The surface this binder covers on phosphoheptose isomerase, from the Parcubacteria group, is mostly helical, with neighbouring strands and loops. It mixes exposed hydrophobic side chains with charged ones.

The target sequence: MSLRESIQEAARLQEEVLANDAFLAACERGKELIAKALLGGNKVLVAGNGGSAADAQHFAAEFVATFKKEKRGGYPVLALTTDTSFLTAWTNDFGYEDVFARQVQTWGKDGDVFMGISTGGNSENVLRAMKEAKKHGLLTVGLLGGDGGKIKETCDITVIVPSKITARIQEVHMLVLHAWCEEITPQLS

The starting design, a three-helix minibinder of 64 residues: MSFEEKMRRQMRESEALLDERGFTPEEKARYLQHLYDRIMAAGNDEIFDKLDDQNRRFRAWRSR

Structure prediction before any mutation:
Amino acid sequence: MSLRESIQEAARLQEEVLANDAFLAACERGKELIAKALLGGNKVLVAGNGGSAADAQHFAAEFVATFKKEKRGGYPVLALTTDTSFLTAWTNDFGYEDVFARQVQTWGKDGDVFMGISTGGNSENVLRAMKEAKKHGLLTVGLLGGDGGKIKETCDITVIVPSKITARIQEVHMLVLHAWCEEITPQLS
Amino acid sequence: MSFEEKMRRQMRESEALLDERGFTPEEKARYLQHLYDRIMAAGNDEIFDKLDDQNRRFRAWRSR
């Protein structure tokens, strides 16, 4: 796919989701759930693989640091994708499938949110983290694509980008994550 | 108020808030089940002060 074709498809998909009231409403509800948890003194745990791991830590940084250089404290959003000592030790000893679930069990508390990012909706380690989250009283949010896969069934709120193209899905995911940061953080006092 | 009366009040207030914010019936049901389970696991009145404060801050929070 050429650069021109990539930009054309990105624009087409973004126009599609802009015209999709159900998609936009799901995004609004995901935002509300996250804001409510943070306002209640709870935290958000976020995970995904590859580009979605980058999206998870990007999102977390916007809350812990600042989004627009606001004068404020940080808000507890933690990406489960960044501790390379844990990631390598756990994977070496136990495999990759429970790598996020173990961190959910360790850090998650009743009323916290786990957000899983999976473009196909079928990433096993995200699915297991969703199940672990529900077991411990966390609320679950899915940023997904395609038909939502297996993961959508474990989510309290789902946002499903209507595409099968991983790169295009991740572009829309980042648009949503940035919009959430912009709308949530200015009034978290 | 009794624990049960406080729980019913919290459930009603949270349901109304979710309705105001456009949660679907299915999403609302999931949240309310989570809320019930959380209240029952706490098993004492201190949970209601925390949840009341959360709802107060959430109502004041402006995202729209």

All structures and binding outcomes here are computed predictions, and none comes from an assay. Each mutant is compared with the parent, the best design up to that point. Swaps are always made in the binder, and the residues they touch belong to the target.

What comes of T24N/R64M, written as T24->N/R64->M? T24, in a binder loop, grazes R29, and the terminal R64 has no lasting contact. The mutant underperforms the parent in silico. N24 still grazes R29, and M64 brushes E183 and Q187, contacts too faint to explain the decline.

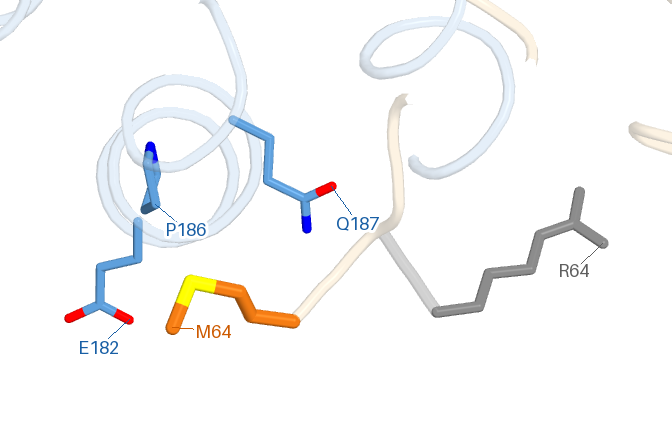
R64->M near target E182, P186 and Q187, with the old binder overlaid on the new pose, the old side chain gray, the new one orange and target residues blue. Dashes in these pictures mark polar contacts in a single prediction; the description keeps to bonds found in a majority of the models.

How does R38->Q/F58->M fare? R38, on the binder's second helix, forms a salt bridge with D110 and a hydrogen bond with N42. F58, on the third, rests against E32, K36 and L39. In silico, this pair underperforms badly, with no reliable placement on the target. Losing the charge, the flat ring or both could be responsible.

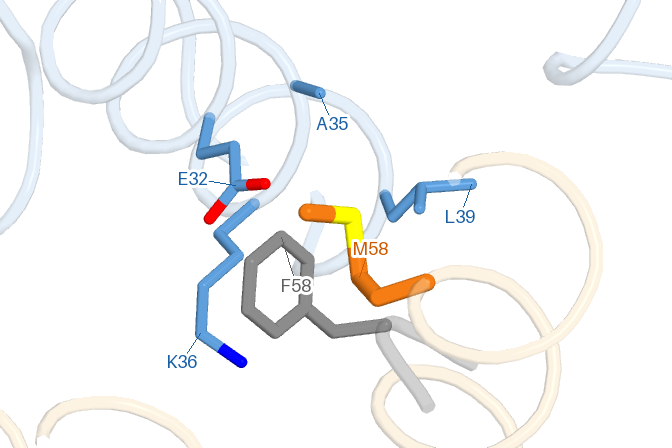
F58->M with target E32, A35, K36 and L39.

And R38->Y/Q54->D? R38 pairs with D110, while Q54, on the third helix, lies against G40 and hydrogen-bonds to the K36 backbone. The mutant underperforms by a wide margin in silico, and its position is uncertain. Tyrosine cannot form the salt bridge, and aspartate lacks glutamine's hydrogen-bond donor, so either may contribute.

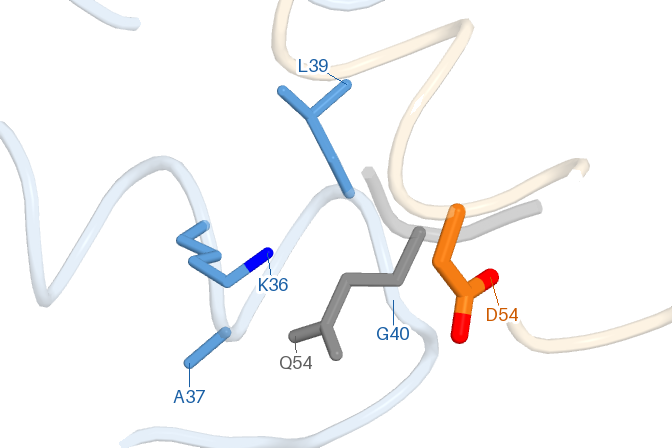
Q54->D with target K36, A37, L39 and G40.

What happens with H34->M/W61->I? H34, on the second helix, touches L139 and hydrogen-bonds to the G137 backbone. W61, on the third, spreads across K31, E32, A35, L39, I184 and Q187. The pair heavily underperforms in silico. No dependable complex emerges, perhaps because isoleucine cannot cover tryptophan's broad patch, though histidine's bond is removed too.

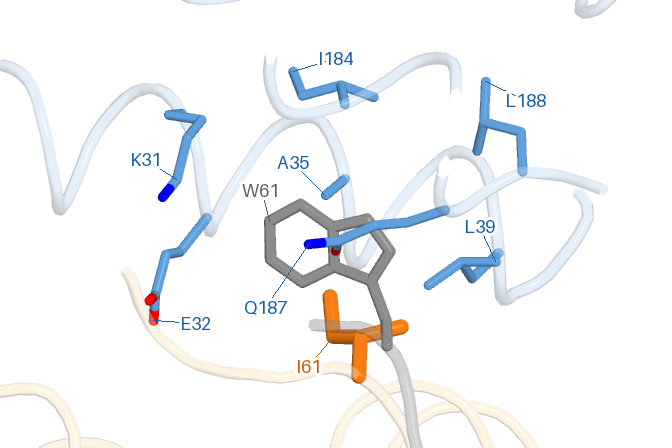
W61->I with target K31, E32, A35, L39, I184 and Q187.

Where does L17->M/F58->N lead? L17, on the first helix, only skims K36, whereas F58 lies against both K36 and L39. In silico the mutant underperforms severely and has no clear docking position. The likelier cause is the small, polar asparagine, a poor match for leucine and the carbon stem of lysine.

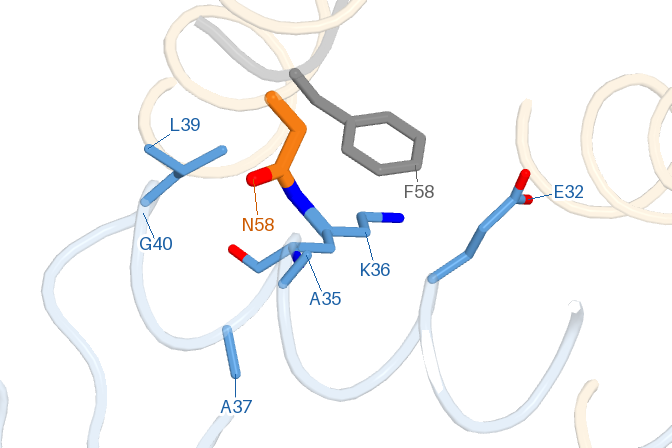
F58->N with target E32, A35, K36 and L39.

What about H34->R/M40->E? H34 sits against G137 and L139, and M40, further along the same helix, has no regular target partner. This mutant underperforms greatly in silico. R34 touches K134 and L139, bonds to the L138 backbone and forms a salt bridge with D156, while binder R30 stops resting against D156. The two arginines may compete, or E40, still without a partner, may disturb the binder itself.

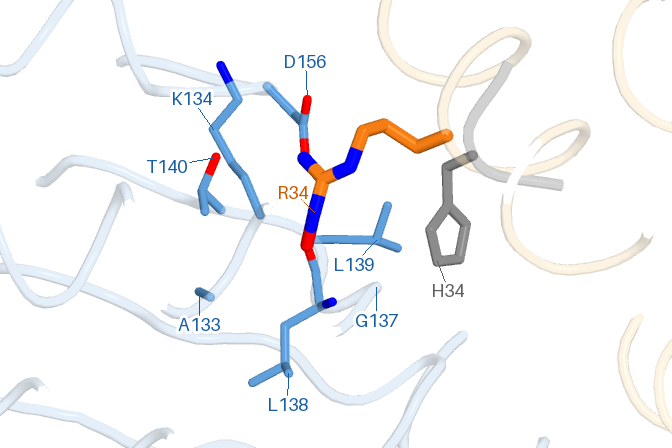
H34->R with target K134, G137, L138, L139 and D156.

How does H34->F/Q54->M compare? Both original residues hydrogen-bond to target backbone, H34 at G137 and Q54 at K36. The result underperforms the parent in silico. F34 fits against G111, G137 and L139, and M54 stays beside K36 and G40, but neither keeps its bond. Binder R30 gains a bond to the C155 backbone, while binder Y31 loses its bond to K36. The lost polar contacts may outweigh the gains.

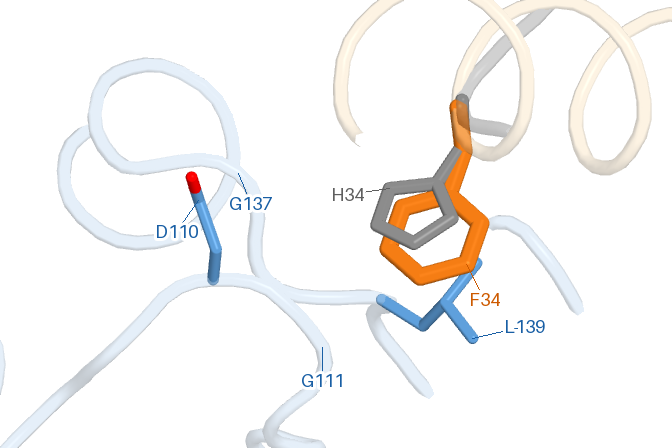
H34->F with target D110, G111, G137 and L139.

What does T24->E/R38->N do? T24 lies at the fringe of R29, and R38 engages N42 and D110. In silico, the mutant underperforms drastically and cannot be placed with confidence. Asparagine is neutral and much shorter than arginine, so it probably cannot maintain those links, although E24 may share the blame.

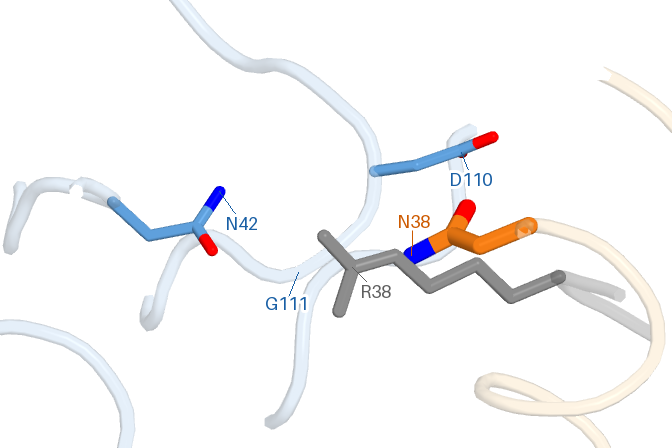
R38->N with target N42, D110 and G111.

And F58->Y/W61->L? These rings sit a helical turn apart and share E32 and L39 as partners. The combination strongly underperforms in silico, leaving the binding arrangement unresolved. Leucine offers much less surface than tryptophan, and tyrosine's hydroxyl may be awkward to accommodate, but their effects cannot be separated.

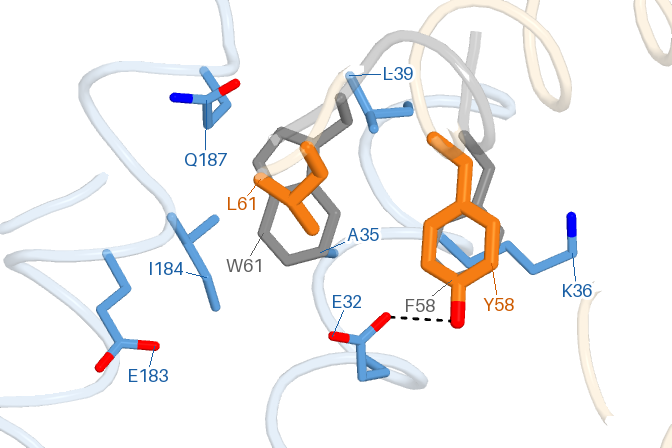
F58->Y/W61->L with target E32, A35, K36, L39, I184 and Q187.

What follows from R21->M/E27->D? R21, on the first helix, forms a salt bridge with E32. E27, on the second, forms one with R29 and also touches I157. The mutant underperforms steeply in silico. M21 touches E32 without the charge pairing, and D27 keeps its bridge but no longer reaches I157. Binder F23, R30 and Y31 also lose packing, which new bonds from G22 and H34 apparently do not offset.

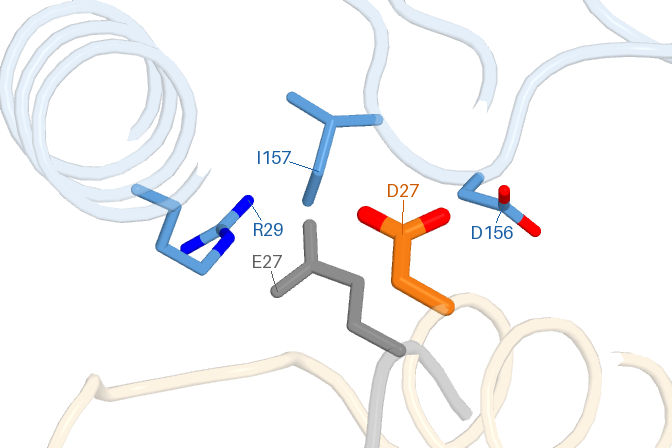
E27->D with target R29, D156 and I157.

How does R38->F/K50->E turn out? R38 links to N42 and D110, while binder K50 just brushes G40. It underperforms by a long way in silico, with no trustworthy pose. Phenylalanine supplies neither charge nor hydrogen bonds, which plausibly leaves those polar loop residues unpartnered. The charge reversal at 50 could also matter.

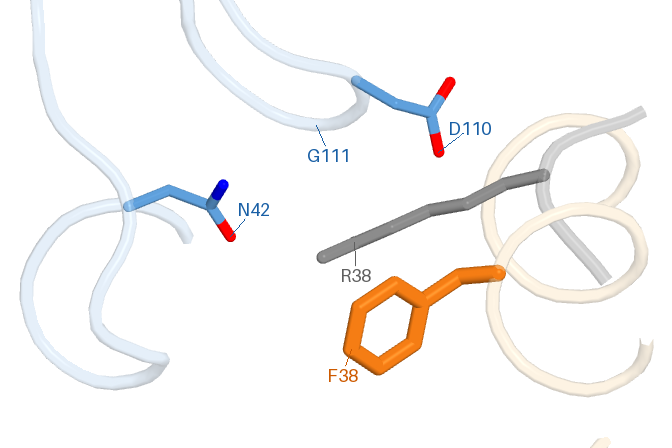
R38->F with target N42, D110 and G111.

What of G22->N/F23->Q, in the loop after the binder's first helix? G22 skims R29, and F23 nestles against R29, E32 and I157. In silico this mutant underperforms sharply, and its placement is unreliable. Glutamine gives up the hydrophobic ring, and replacing glycine may restrict the turn.

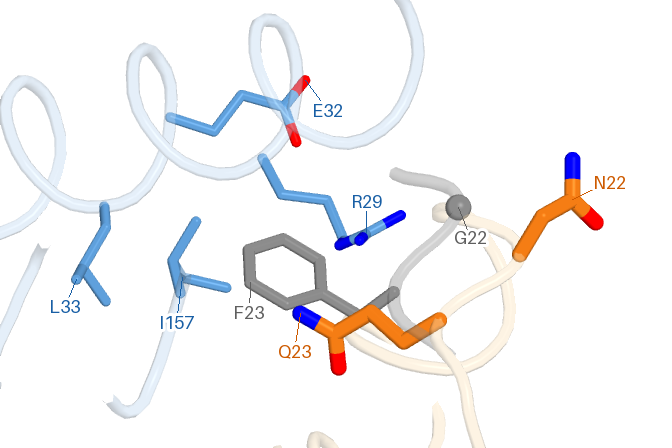
G22->N/F23->Q with target R29, E32, L33 and I157.

What results from H34->F/S63->A? H34 contacts G137 and L139, and S63, at the end of the third helix, touches K31. The mutant outperforms the parent in silico and takes its place, so both swaps carry forward. F34 lies against G111, G137 and L139, and A63 has no lasting contact. Binder R30 bonds to the C155 backbone, while binder R62 pairs with E28 but approaches the like-charged K31. A hydrophobic ring may suit this glycine and leucine patch. However, F34 also appeared in the underperforming mutant with M54, so the accompanying swap matters and F34 cannot be credited alone.

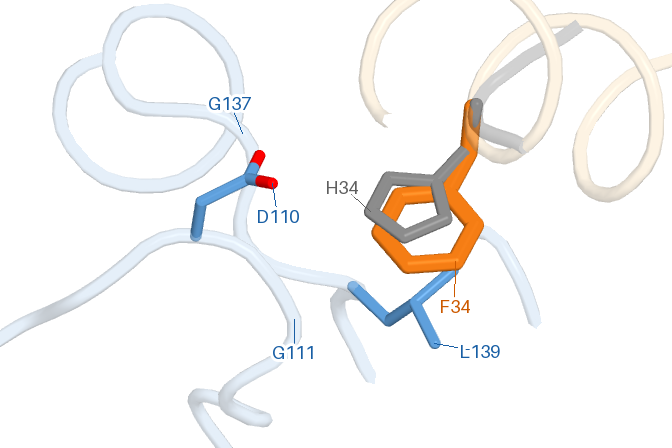
H34->F with target D110, G111, G137 and L139.

How does F23->L/K50->M do? In the new parent, F23 rests against R29 and I157, and K50 grazes G40. The pair underperforms markedly in silico, yielding no credible complex. Since leucine is also hydrophobic, the ring's size and flatness may matter at 23, though M50 is not ruled out as a cause.

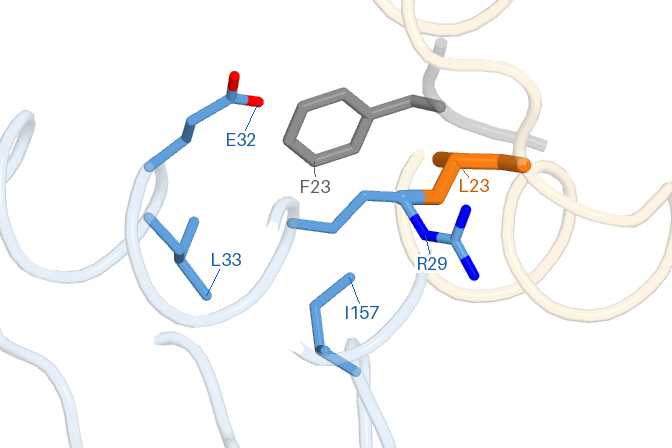
F23->L with target R29, E32, L33 and I157.

And L17->V/R64->D? L17 lightly touches K36, and R64 now lies against Q187. In silico, the mutant underperforms by a large margin. V17 still skims K36, D64 only brushes Q187, and binder Y31 loses contact with L33. These small shifts do not readily explain so large a drop.

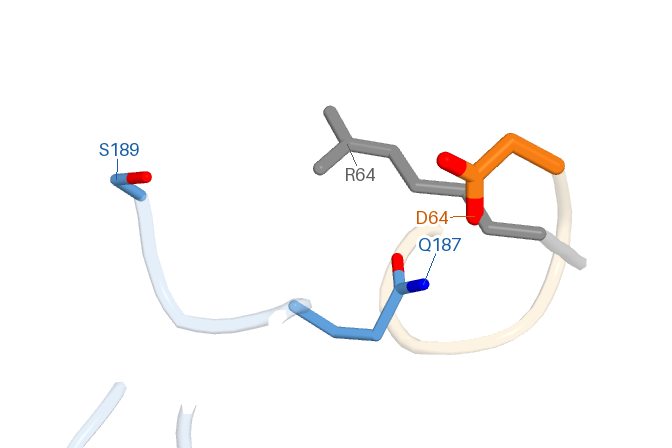
R64->D with target Q187 and S189.

What happens with R62->A/R64->Q? R62, on the third helix, forms salt bridges with E28 and E32 but sits near the positive K31, and R64 touches Q187. This mutant outperforms in silico and becomes the parent. A62 makes no persistent contact, while Q64 remains against Q187. Relieving repulsion near K31 may be worth more than the exposed salt bridges, although neither swap is tested alone.

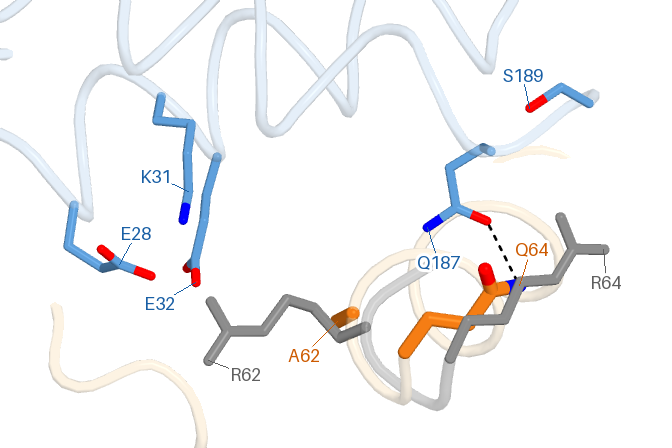
R62->A/R64->Q with target E28, K31, E32, Q187 and S189.

The best design overall carries H34->F/R62->A/S63->A/R64->Q and outperforms the start in silico, with a confidently predicted interface.

Its sequence: MSFEEKMRRQMRESEALLDERGFTPEEKARYLQFLYDRIMAAGNDEIFDKLDDQNRRFRAWAAQ

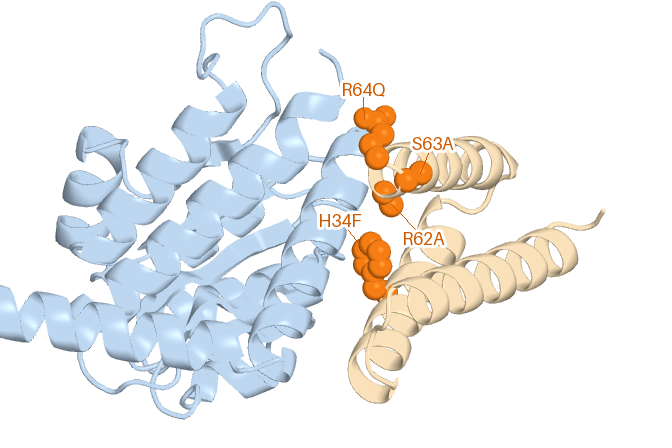
The whole final complex, with the target pale blue, the binder pale orange and side chains that differ from the start as orange spheres.

So what does this target want from a binder? Every mutant changes two residues, so the lessons for single positions are inferences. The predictions favor large aromatic side chains: F58 and W61 over the helical face around target E32, K36 and L39, and F23 against R29 and I157. Phenylalanine at 34 fits beside G137 and L139 when accompanied by Q54 and A63.

Around these rings, the predictions favor long polar side chains: R38 toward N42 and D110, R21 toward E32, E27 toward R29 and Q54 toward the K36 backbone. Binder Y31 and N55, never swapped, also hydrogen-bond to K36. At the tail, they favor neutral residues, with alanines at 62 and 63 and glutamine at 64. They disfavor shrinking the rings at 23, 58 and 61, replacing R38, and perhaps placing positive charge beside target K31.